Engineer: An arginine on a loop stands out in this largely helical site on an N-acetyltransferase from Rhodobacterales.

The target is: MKCQIDYADPTHPQITELLRQSHNLMDELFPDETNNYLEIEALLDKAVHFFAAQDINGKYVGCGAFVLFSDYAEIKSMFVDPNYRGKRIGDALLVHMLGTMADNSVPVVRLETGTLLKSALNLYRKHGFQYCDAFAHYTENNYSVFMEKKLII

The starting nanobody, numbered sequentially along its chain, is: EVQLLESGGGEVQPGGSLRLSCAASGFTISSYGMHWYRQAPGKQREWVSTINKYGIPTYASSVKGRFTISRDNAKNTLYLQMSSLRAEDTAVYYCAKYHVDKEEPELGIYWGQGTLVTVKP

Predicted complex (target, then binder):
């Protein structure tokens, strides 16, 4: 499917609906103490690079973000509208963000995701992410998977 | 079509200096991060330096303080000023640009043909 990926405003009504669906899914699948998704206010921070995918009609059908730290970036807020599943929108979002991170000499990309999010795990493995230990403020637990990709090496 | 053409390589004594150039065509370098990589004989290609679209440079630890990346947006040309050259800097140096294919979502790299730098004993 052809889609347009650009920086986007996380407060846009269609995007807040995507984020709400994402947060509801995380709340349903995982205990509250293991959920690490960013609230909309946190997505407005200058260290956060937020992107969305639009279909040919301009409808927002997916989103994703990364947060820049001094020696790595962390992927957050990846979600694709379930009605647009199987159209490689997640791949397009991820590759666009990896390109942006590479152009900013980000050496390592990391993420935390849920063990039950099989489609997300498959997406990251497809694009060369490997399992790693918990990083930064995260602790190991039975619900979280941590992955990383060396980008600029 | 994107093209990257490196020049300025050659032979130099230890402690010497060289300036590499990369003439770019088919895109505007100021819109992207631009990169230098190098490949020594028998080794994998390794990252050397990046200048992002805002002009902020970063360096591999092995070259920091000795190499300077820069660009001239009017000439669409990337540079690498190399100083205090050592034997371990002997390599083919490549200019690079990351590329996102919109039809087949993949992150790729355009490479130049490279320019050889030899630091004599």
């Amino acid at each position: 499917m052809k889609c347009q990926i650009d920086y986007a405003d996380p407060t846009h009504p269609q995007i807040t609906e995507l984020l709400r669906q994402s947060h509801n899914l995380m709340d349903e699948l995982f205990p509250d103490e293991t959920n690490n998704y960013l609230e909309i206010e946190a997505l407005l921070d200058k260290a956060v690079h937020f992107f969305a995918a639009q279909d040919i009609n301009g409808k927002y059908v997916g989103c994703g973000a990364f947060v820049l730290f001094s020696d790595y970036a962390e992927i957050k807020s990846m979600f694709v509208d379930p009605n647009y599943r199987g159209k490689r929108i997640g791949d397009a979002l991820l590759v666009h963000m990896l390109g942006t991170m590479a152009d900013n000499s980000v050496p390592v990309v990391r993420l935390e995701t849920g063990t039950l999010l099989k489609s997300a795990l498959n997406l990251y493995r497809k694009h060369g992410f490997q399992y790693c230990d918990a990083f930064a403020h995260y602790t190991e637990n039975n619900y979280s998977v941590f992955m990383e990709k060396k980008l600029i090496i | 079509e994107v093209q990257l053409l490196e020049s300025g390589g050659g032979e130099v004594q230890p402690g010497g200096s060289l300036r590499l150039s990369c003439a770019a065509s088919g895109f505007t370098i100021s819109s992207y991060g631009m990169h230098w990589y190098r490949q020594a004989p028998g080794k994998q290609r390794e990252w050397v330096s990046t200048i992002n679209k805002y002009g902020i440079p970063t360096y591999a630890s092995s070259v920091k303080g000795r190499f300077t990346i820069s660009r001239d947006n009017a000439k669409n040309t990337l540079y690498l000023q190399m100083s205090s050259l050592r034997a371990e800097d002997t390599a083919v140096y490549y200019c690079a640009k990351y590329h996102v294919d919109k039809e087949e979502p993949e992150l790729g790299i355009y490479w130049g043909q490279g320019t050889l730098v030899t630091v004599k004993p």

Analyst: Every structure and outcome here is a computed view of the interface, with no laboratory measurement behind it. Each step is compared with the working design, meaning the best so far.

Engineer: All substitutions are in the nanobody. Is asparagine in place of Thr58 something I'd regret ordering?

Analyst: No, predicted binding improves. In CDR2, threonine hydrogen-bonds to the target's Ser105. Asparagine keeps that bond and also rests against the serine, so its slightly longer polar side chain seems to fit more closely. It joins the working design.

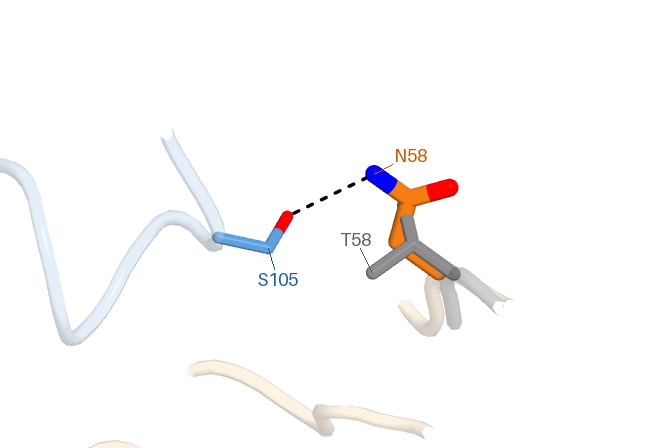
Asparagine in place of Thr58 beside target Ser105, with the old side chain gray, the new one orange and the target blue. Here and below, any dashes link polar atoms that lie close in one sampled model; the discussion ignores those that don't recur across predictions.

Engineer: How would you describe the impact of arginine in place of Tyr98?

Analyst: Strongly negative, by prediction. This CDR3 tyrosine lies against the target's Ala102 and Ile152, whereas the arginine variant has no reliable placement. A flexible, charged side chain probably suits those nonpolar partners poorly.

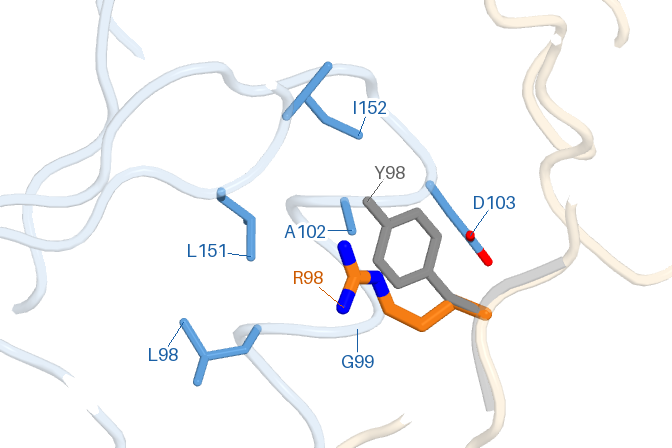
Arginine in place of Tyr98, overlaid on the earlier pose near target Ala102, Asp103 and Ile152.

Engineer: Assume methionine in place of Asn58. Is binding predicted to drop?

Analyst: Yes, sharply. The complex becomes uncertain. Methionine is longer and a poor hydrogen-bonding partner, so it likely cannot reproduce asparagine's bond to target Ser105.

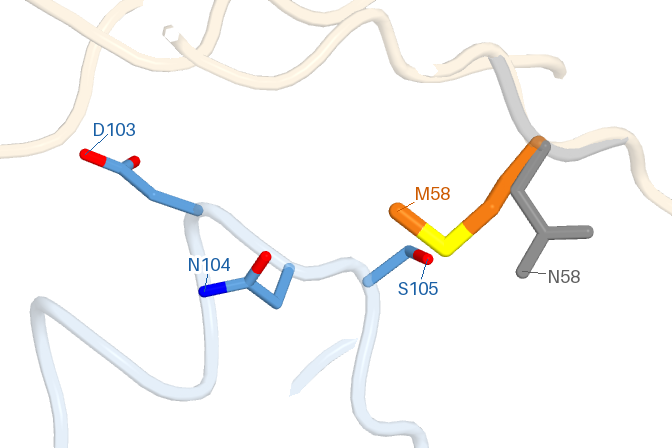
Methionine in place of Asn58, overlaid on the earlier pose near target Asp103, Asn104 and Ser105.

Engineer: Classify binding with alanine in place of Gly33 as increased, decreased or unchanged.

Analyst: Greatly decreased, as modelled. The backbone of this CDR1 glycine hydrogen-bonds to target Asp103, and with alanine no dependable arrangement emerges. That close approach may leave no room for even a methyl group, or the loop may need glycine's backbone freedom.

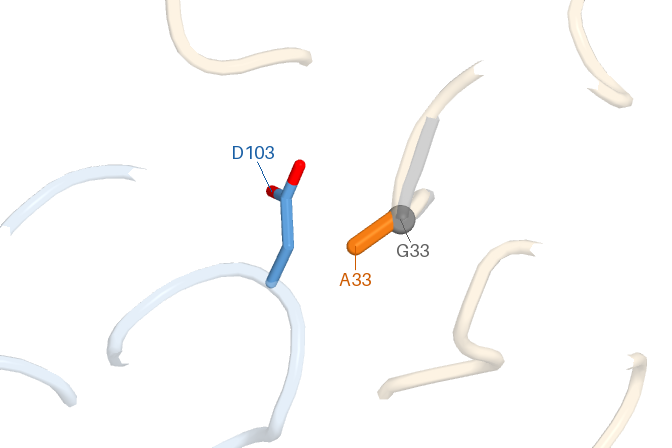
Alanine in place of Gly33, overlaid on the earlier pose near target Asp103.

Engineer: If I introduce tyrosine in place of Asn58, what happens?

Analyst: Predicted binding falls steeply, and the nanobody's position is unresolved. Tyrosine can hydrogen-bond, but its hydroxyl sits beyond a bulky ring, probably too far out to meet target Ser105 as asparagine does.

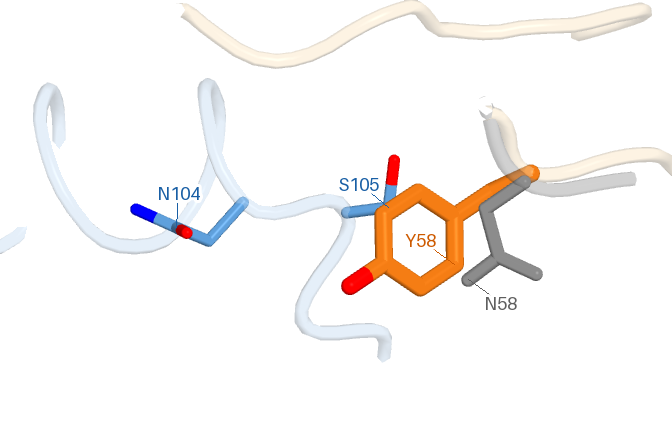
Tyrosine in place of Asn58, with target Asn104 and Ser105.

Engineer: Does phenylalanine in place of Tyr98 leave binding unchanged?

Analyst: No, computed binding goes up. Both rings sit against the target's Ala102 and Ile152, so the contacts alone don't explain the gain. Possibly tyrosine's hydroxyl is costly to bury in these nonpolar surroundings. Phenylalanine is carried forward alongside Asn58.

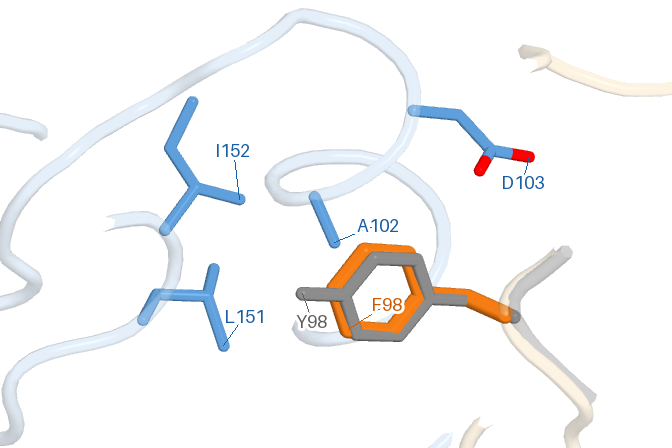
Phenylalanine in place of Tyr98, with target Ala102, Asp103, Leu151 and Ile152.

Engineer: Would I regret ordering lysine in place of Gly33 together with leucine in place of Asn52?

Analyst: Probably; predicted binding gets much worse. Glycine's backbone bonds to target Asp103, and the CDR2 asparagine to target Asn104, but the variant yields no trustworthy complex. Lysine may crowd the interface, while leucine's side chain cannot hydrogen-bond. This step cannot separate their effects.

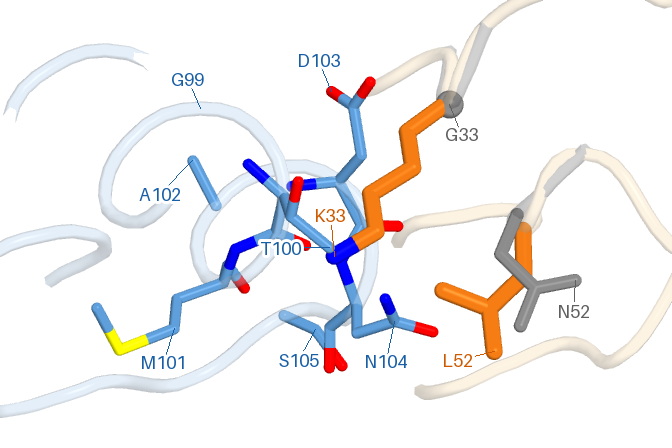
Lysine in place of Gly33 and leucine in place of Asn52, overlaid on the earlier pose near target Asp103 and Asn104.

Engineer: What impact would valine in place of Lys53 have?

Analyst: Most likely a very negative one, with the modelled placement becoming unreliable. This CDR2 lysine has no consistent partner on the target, so contacts don't explain the result. A branched valine might alter the loop's shape next to the nanobody's Asn52.

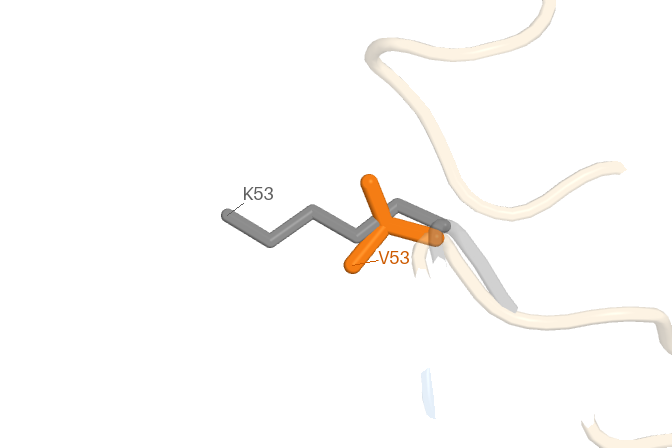
Valine in place of Lys53, overlaid on the earlier pose, with no target residue close enough to draw.

Engineer: Assume histidine in place of Asn52. Is binding expected to drop?

Analyst: Yes, a large drop is expected. Asparagine hydrogen-bonds to target Asn104, while the histidine variant has no clear docking position. Histidine is polar too, but its larger ring probably presents its bonding atoms at the wrong distance or angle.

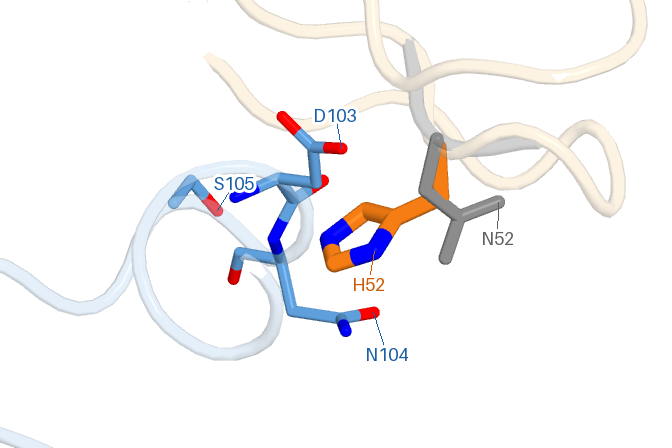
Histidine in place of Asn52, overlaid on the earlier pose near target Asp103, Asn104 and Ser105.

Engineer: With proline in place of Leu107, is binding increased, decreased or unchanged?

Analyst: Much decreased, in the prediction. This CDR3 leucine makes a hydrophobic contact with target Leu98, and proline leaves the whole interface in doubt. Its shorter reach and constrained backbone could both contribute.

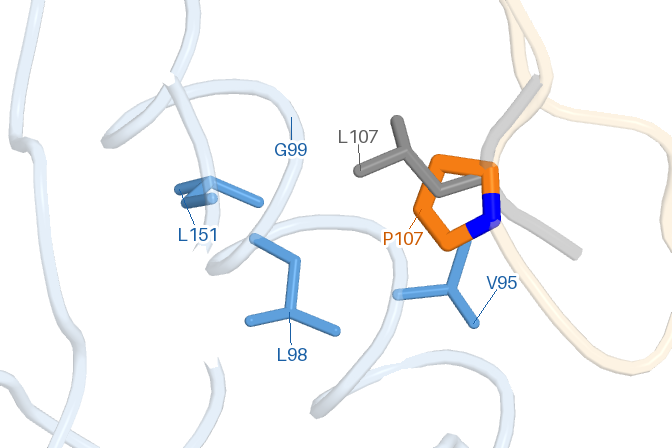
Proline in place of Leu107, overlaid on the earlier pose near target Val95, Leu98 and Leu151.

Engineer: What happens if I put tryptophan in place of Glu104?

Analyst: Computed binding decreases sharply. Glutamate in CDR3 forms a salt bridge with target Arg88. Tryptophan brings bulk without the complementary charge, which may be why no convincing complex appears.

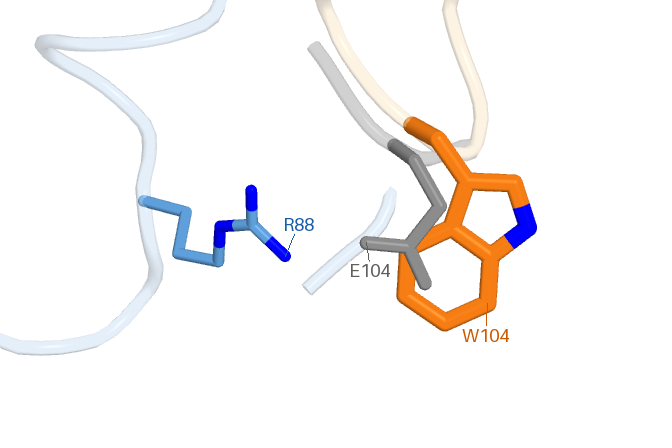
Tryptophan in place of Glu104, with target Arg88.

Engineer: Does alanine in place of Val100 leave binding unchanged?

Analyst: No, predicted binding goes far down. This CDR3 valine nestles against Val95 on the target's helix, and with alanine the docking is uncertain. Alanine is also nonpolar, but presumably too small to fill the space.

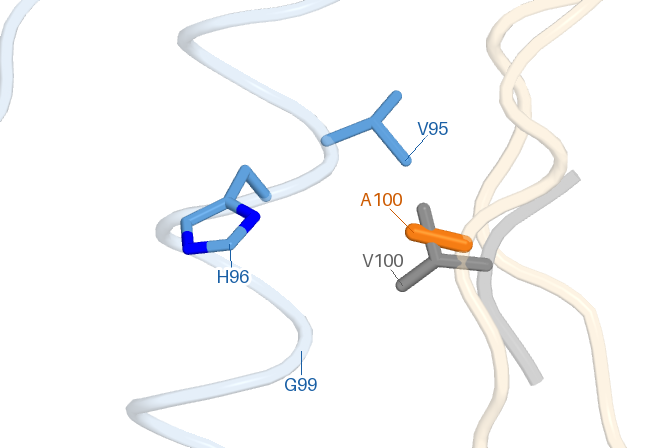
Alanine in place of Val100, with target Val95, His96 and Gly99.

Engineer: Is histidine in place of Asn52, plus alanine in place of Glu104, an order I'd regret?

Analyst: Probably; modelled binding is far worse, with no settled arrangement. The original residues supply the hydrogen bond to target Asn104 and the salt bridge to target Arg88. Histidine is already damaging alone, so alanine's share is unknown.

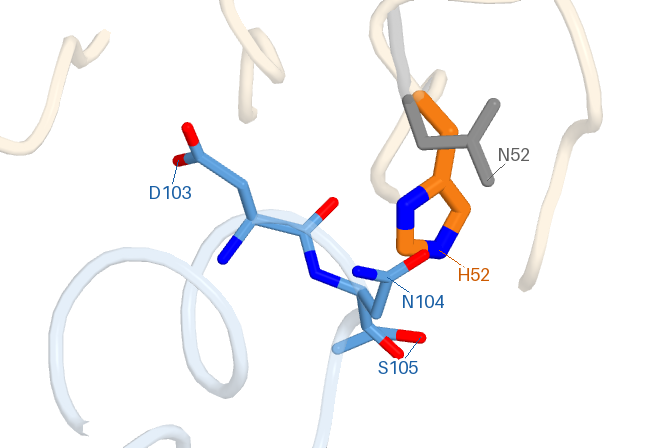
Histidine in place of Asn52, overlaid on the earlier pose near target Asp103, Asn104 and Ser105.

Engineer: How would you describe the impact of tyrosine in place of Lys102 with threonine in place of Gly108?

Analyst: Strongly positive, by prediction. Neither original CDR3 residue has a lasting contact with the target. Tyrosine now lies against target His96 and hydrogen-bonds to it, a pairing that suits an aromatic ring bearing a hydroxyl. Threonine has no regular partner, so tyrosine is the likelier contributor, but neither substitution is tested alone and threonine could influence the loop's shape. Both enter the working design.

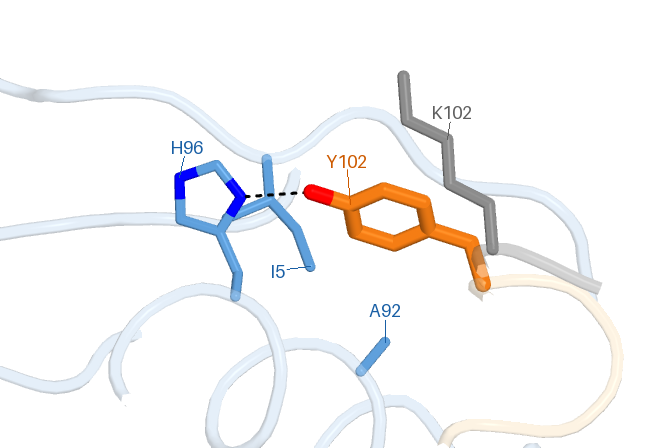
Tyrosine in place of Lys102, with target Ile5, Ala92 and His96.

Engineer: Suppose we have arginine in place of Asn58. Is binding predicted to drop?

Analyst: Yes, by a lot. Arginine hydrogen-bonds to the target's backbone at Ser70 and Ser105 and leans on its Pro107, but loses asparagine's snug fit against Ser105. Elsewhere, the nanobody's Tyr32, His35 and Trp47 gain contacts with the target's Asp103, Ile152 and Ile153, respectively. Meanwhile, nanobody Tyr37 stops resting against target Ile152, and nanobody Asn52 loses its bond to target Asn104. The long side chain seems to shift the interface at a cost the new contacts don't repay.

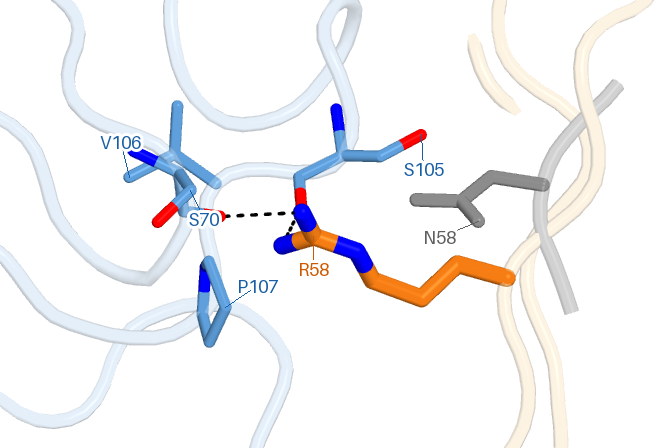
Arginine in place of Asn58, with target Ser70, Ser105 and Pro107.

Engineer: Classify the effect of glutamine in place of Tyr32 with serine in place of Phe98.

Analyst: Predicted binding is greatly decreased. In CDR1, tyrosine and glutamine alike only graze target Asp103. Serine hydrogen-bonds to that aspartate but gives up the ring's contacts with target Ala102 and Ile152. In the framework, Trp47 gains contact with target Ser105, while Tyr37 loses its bond to the backbone of target Ile152. Losing the phenylalanine ring is a plausible cause, though this step doesn't isolate it.

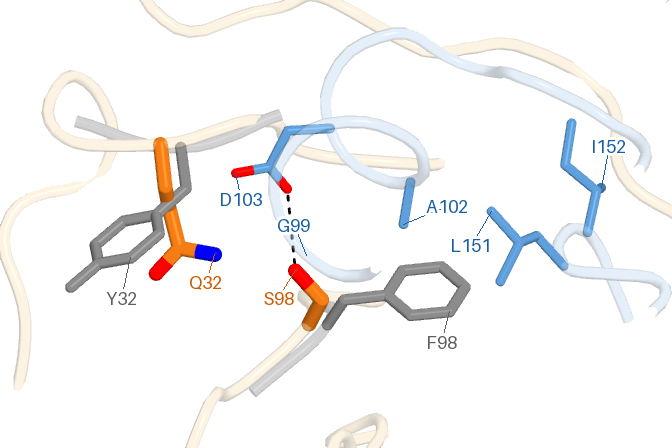
Serine in place of Phe98 and glutamine in place of Tyr32, with target Ala102, Asp103 and Ile152.

Engineer: If I introduce aspartate in place of Asn52 and glycine in place of Glu103, what happens?

Analyst: Expected binding decreases steeply, and the nanobody cannot be placed reliably. Aspartate lacks the amide donor that asparagine may offer target Asn104, and it brings negative charge near target Asp103. The CDR3 glutamate only brushes target Lys2, but glycine could loosen its loop. Either substitution, or both, may be responsible.

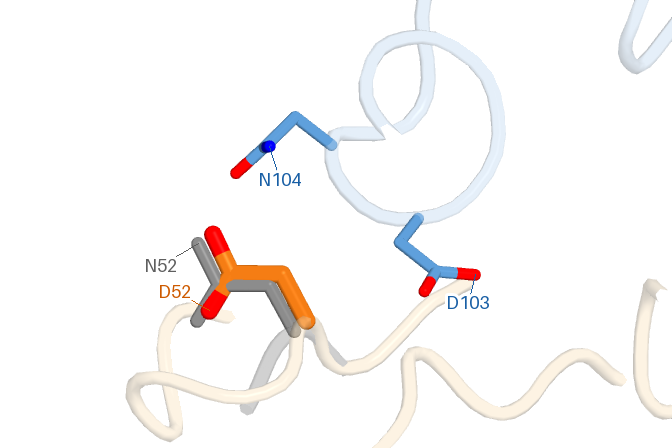
Aspartate in place of Asn52, overlaid on the earlier pose near target Asp103 and Asn104.

Engineer: Which design ranks best overall?

Analyst: The one carrying Asn58, Phe98, Tyr102 and Thr108. It is predicted to bind far better than the start, with a confidently modelled interface.

Its sequence is: EVQLLESGGGEVQPGGSLRLSCAASGFTISSYGMHWYRQAPGKQREWVSTINKYGIPNYASSVKGRFTISRDNAKNTLYLQMSSLRAEDTAVYYCAKFHVDYEEPELTIYWGQGTLVTVKP

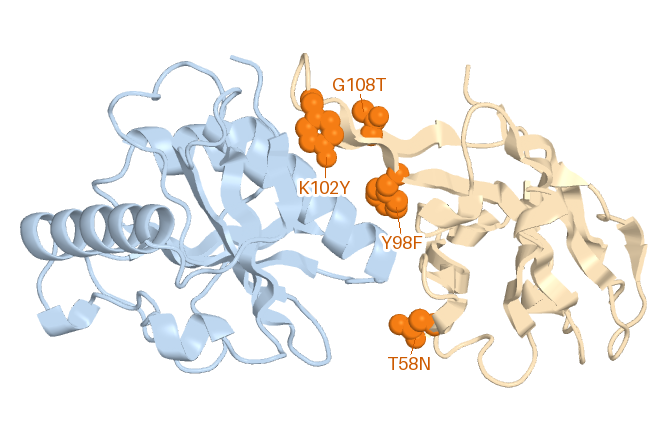
The whole final complex, with the target pale blue, the nanobody pale orange and the side chains that differ from the start as orange spheres.

Engineer: What does this target want from a binder?

Analyst: The predictions favor a CDR3 that covers the target's helix and nearby loop with nonpolar side chains: Phe98 against target Ala102 and Ile152, Val100 against target Val95, and Leu107 against target Leu98. They also favor acidic Glu104 opposite target Arg88, and aromatic Tyr102 at target His96, accompanied by the nanobody's Thr108.

Along the target's polar stretch of Asp103, Asn104 and Ser105, they favor compact hydrogen-bonding partners, namely the nanobody's Gly33, Asn52 and Asn58. Its Tyr37, Trp47, Thr50 and Pro105 also touch the target, though no step tests alternatives.

On the nanobody, the predictions argue against enlarging positions 33 or 52, long or bulky side chains at 58, losing the ring at 98, shrinking 100, tryptophan at 104 and proline at 107. They also disfavor valine at 53, so a position without a target contact is not necessarily free to change.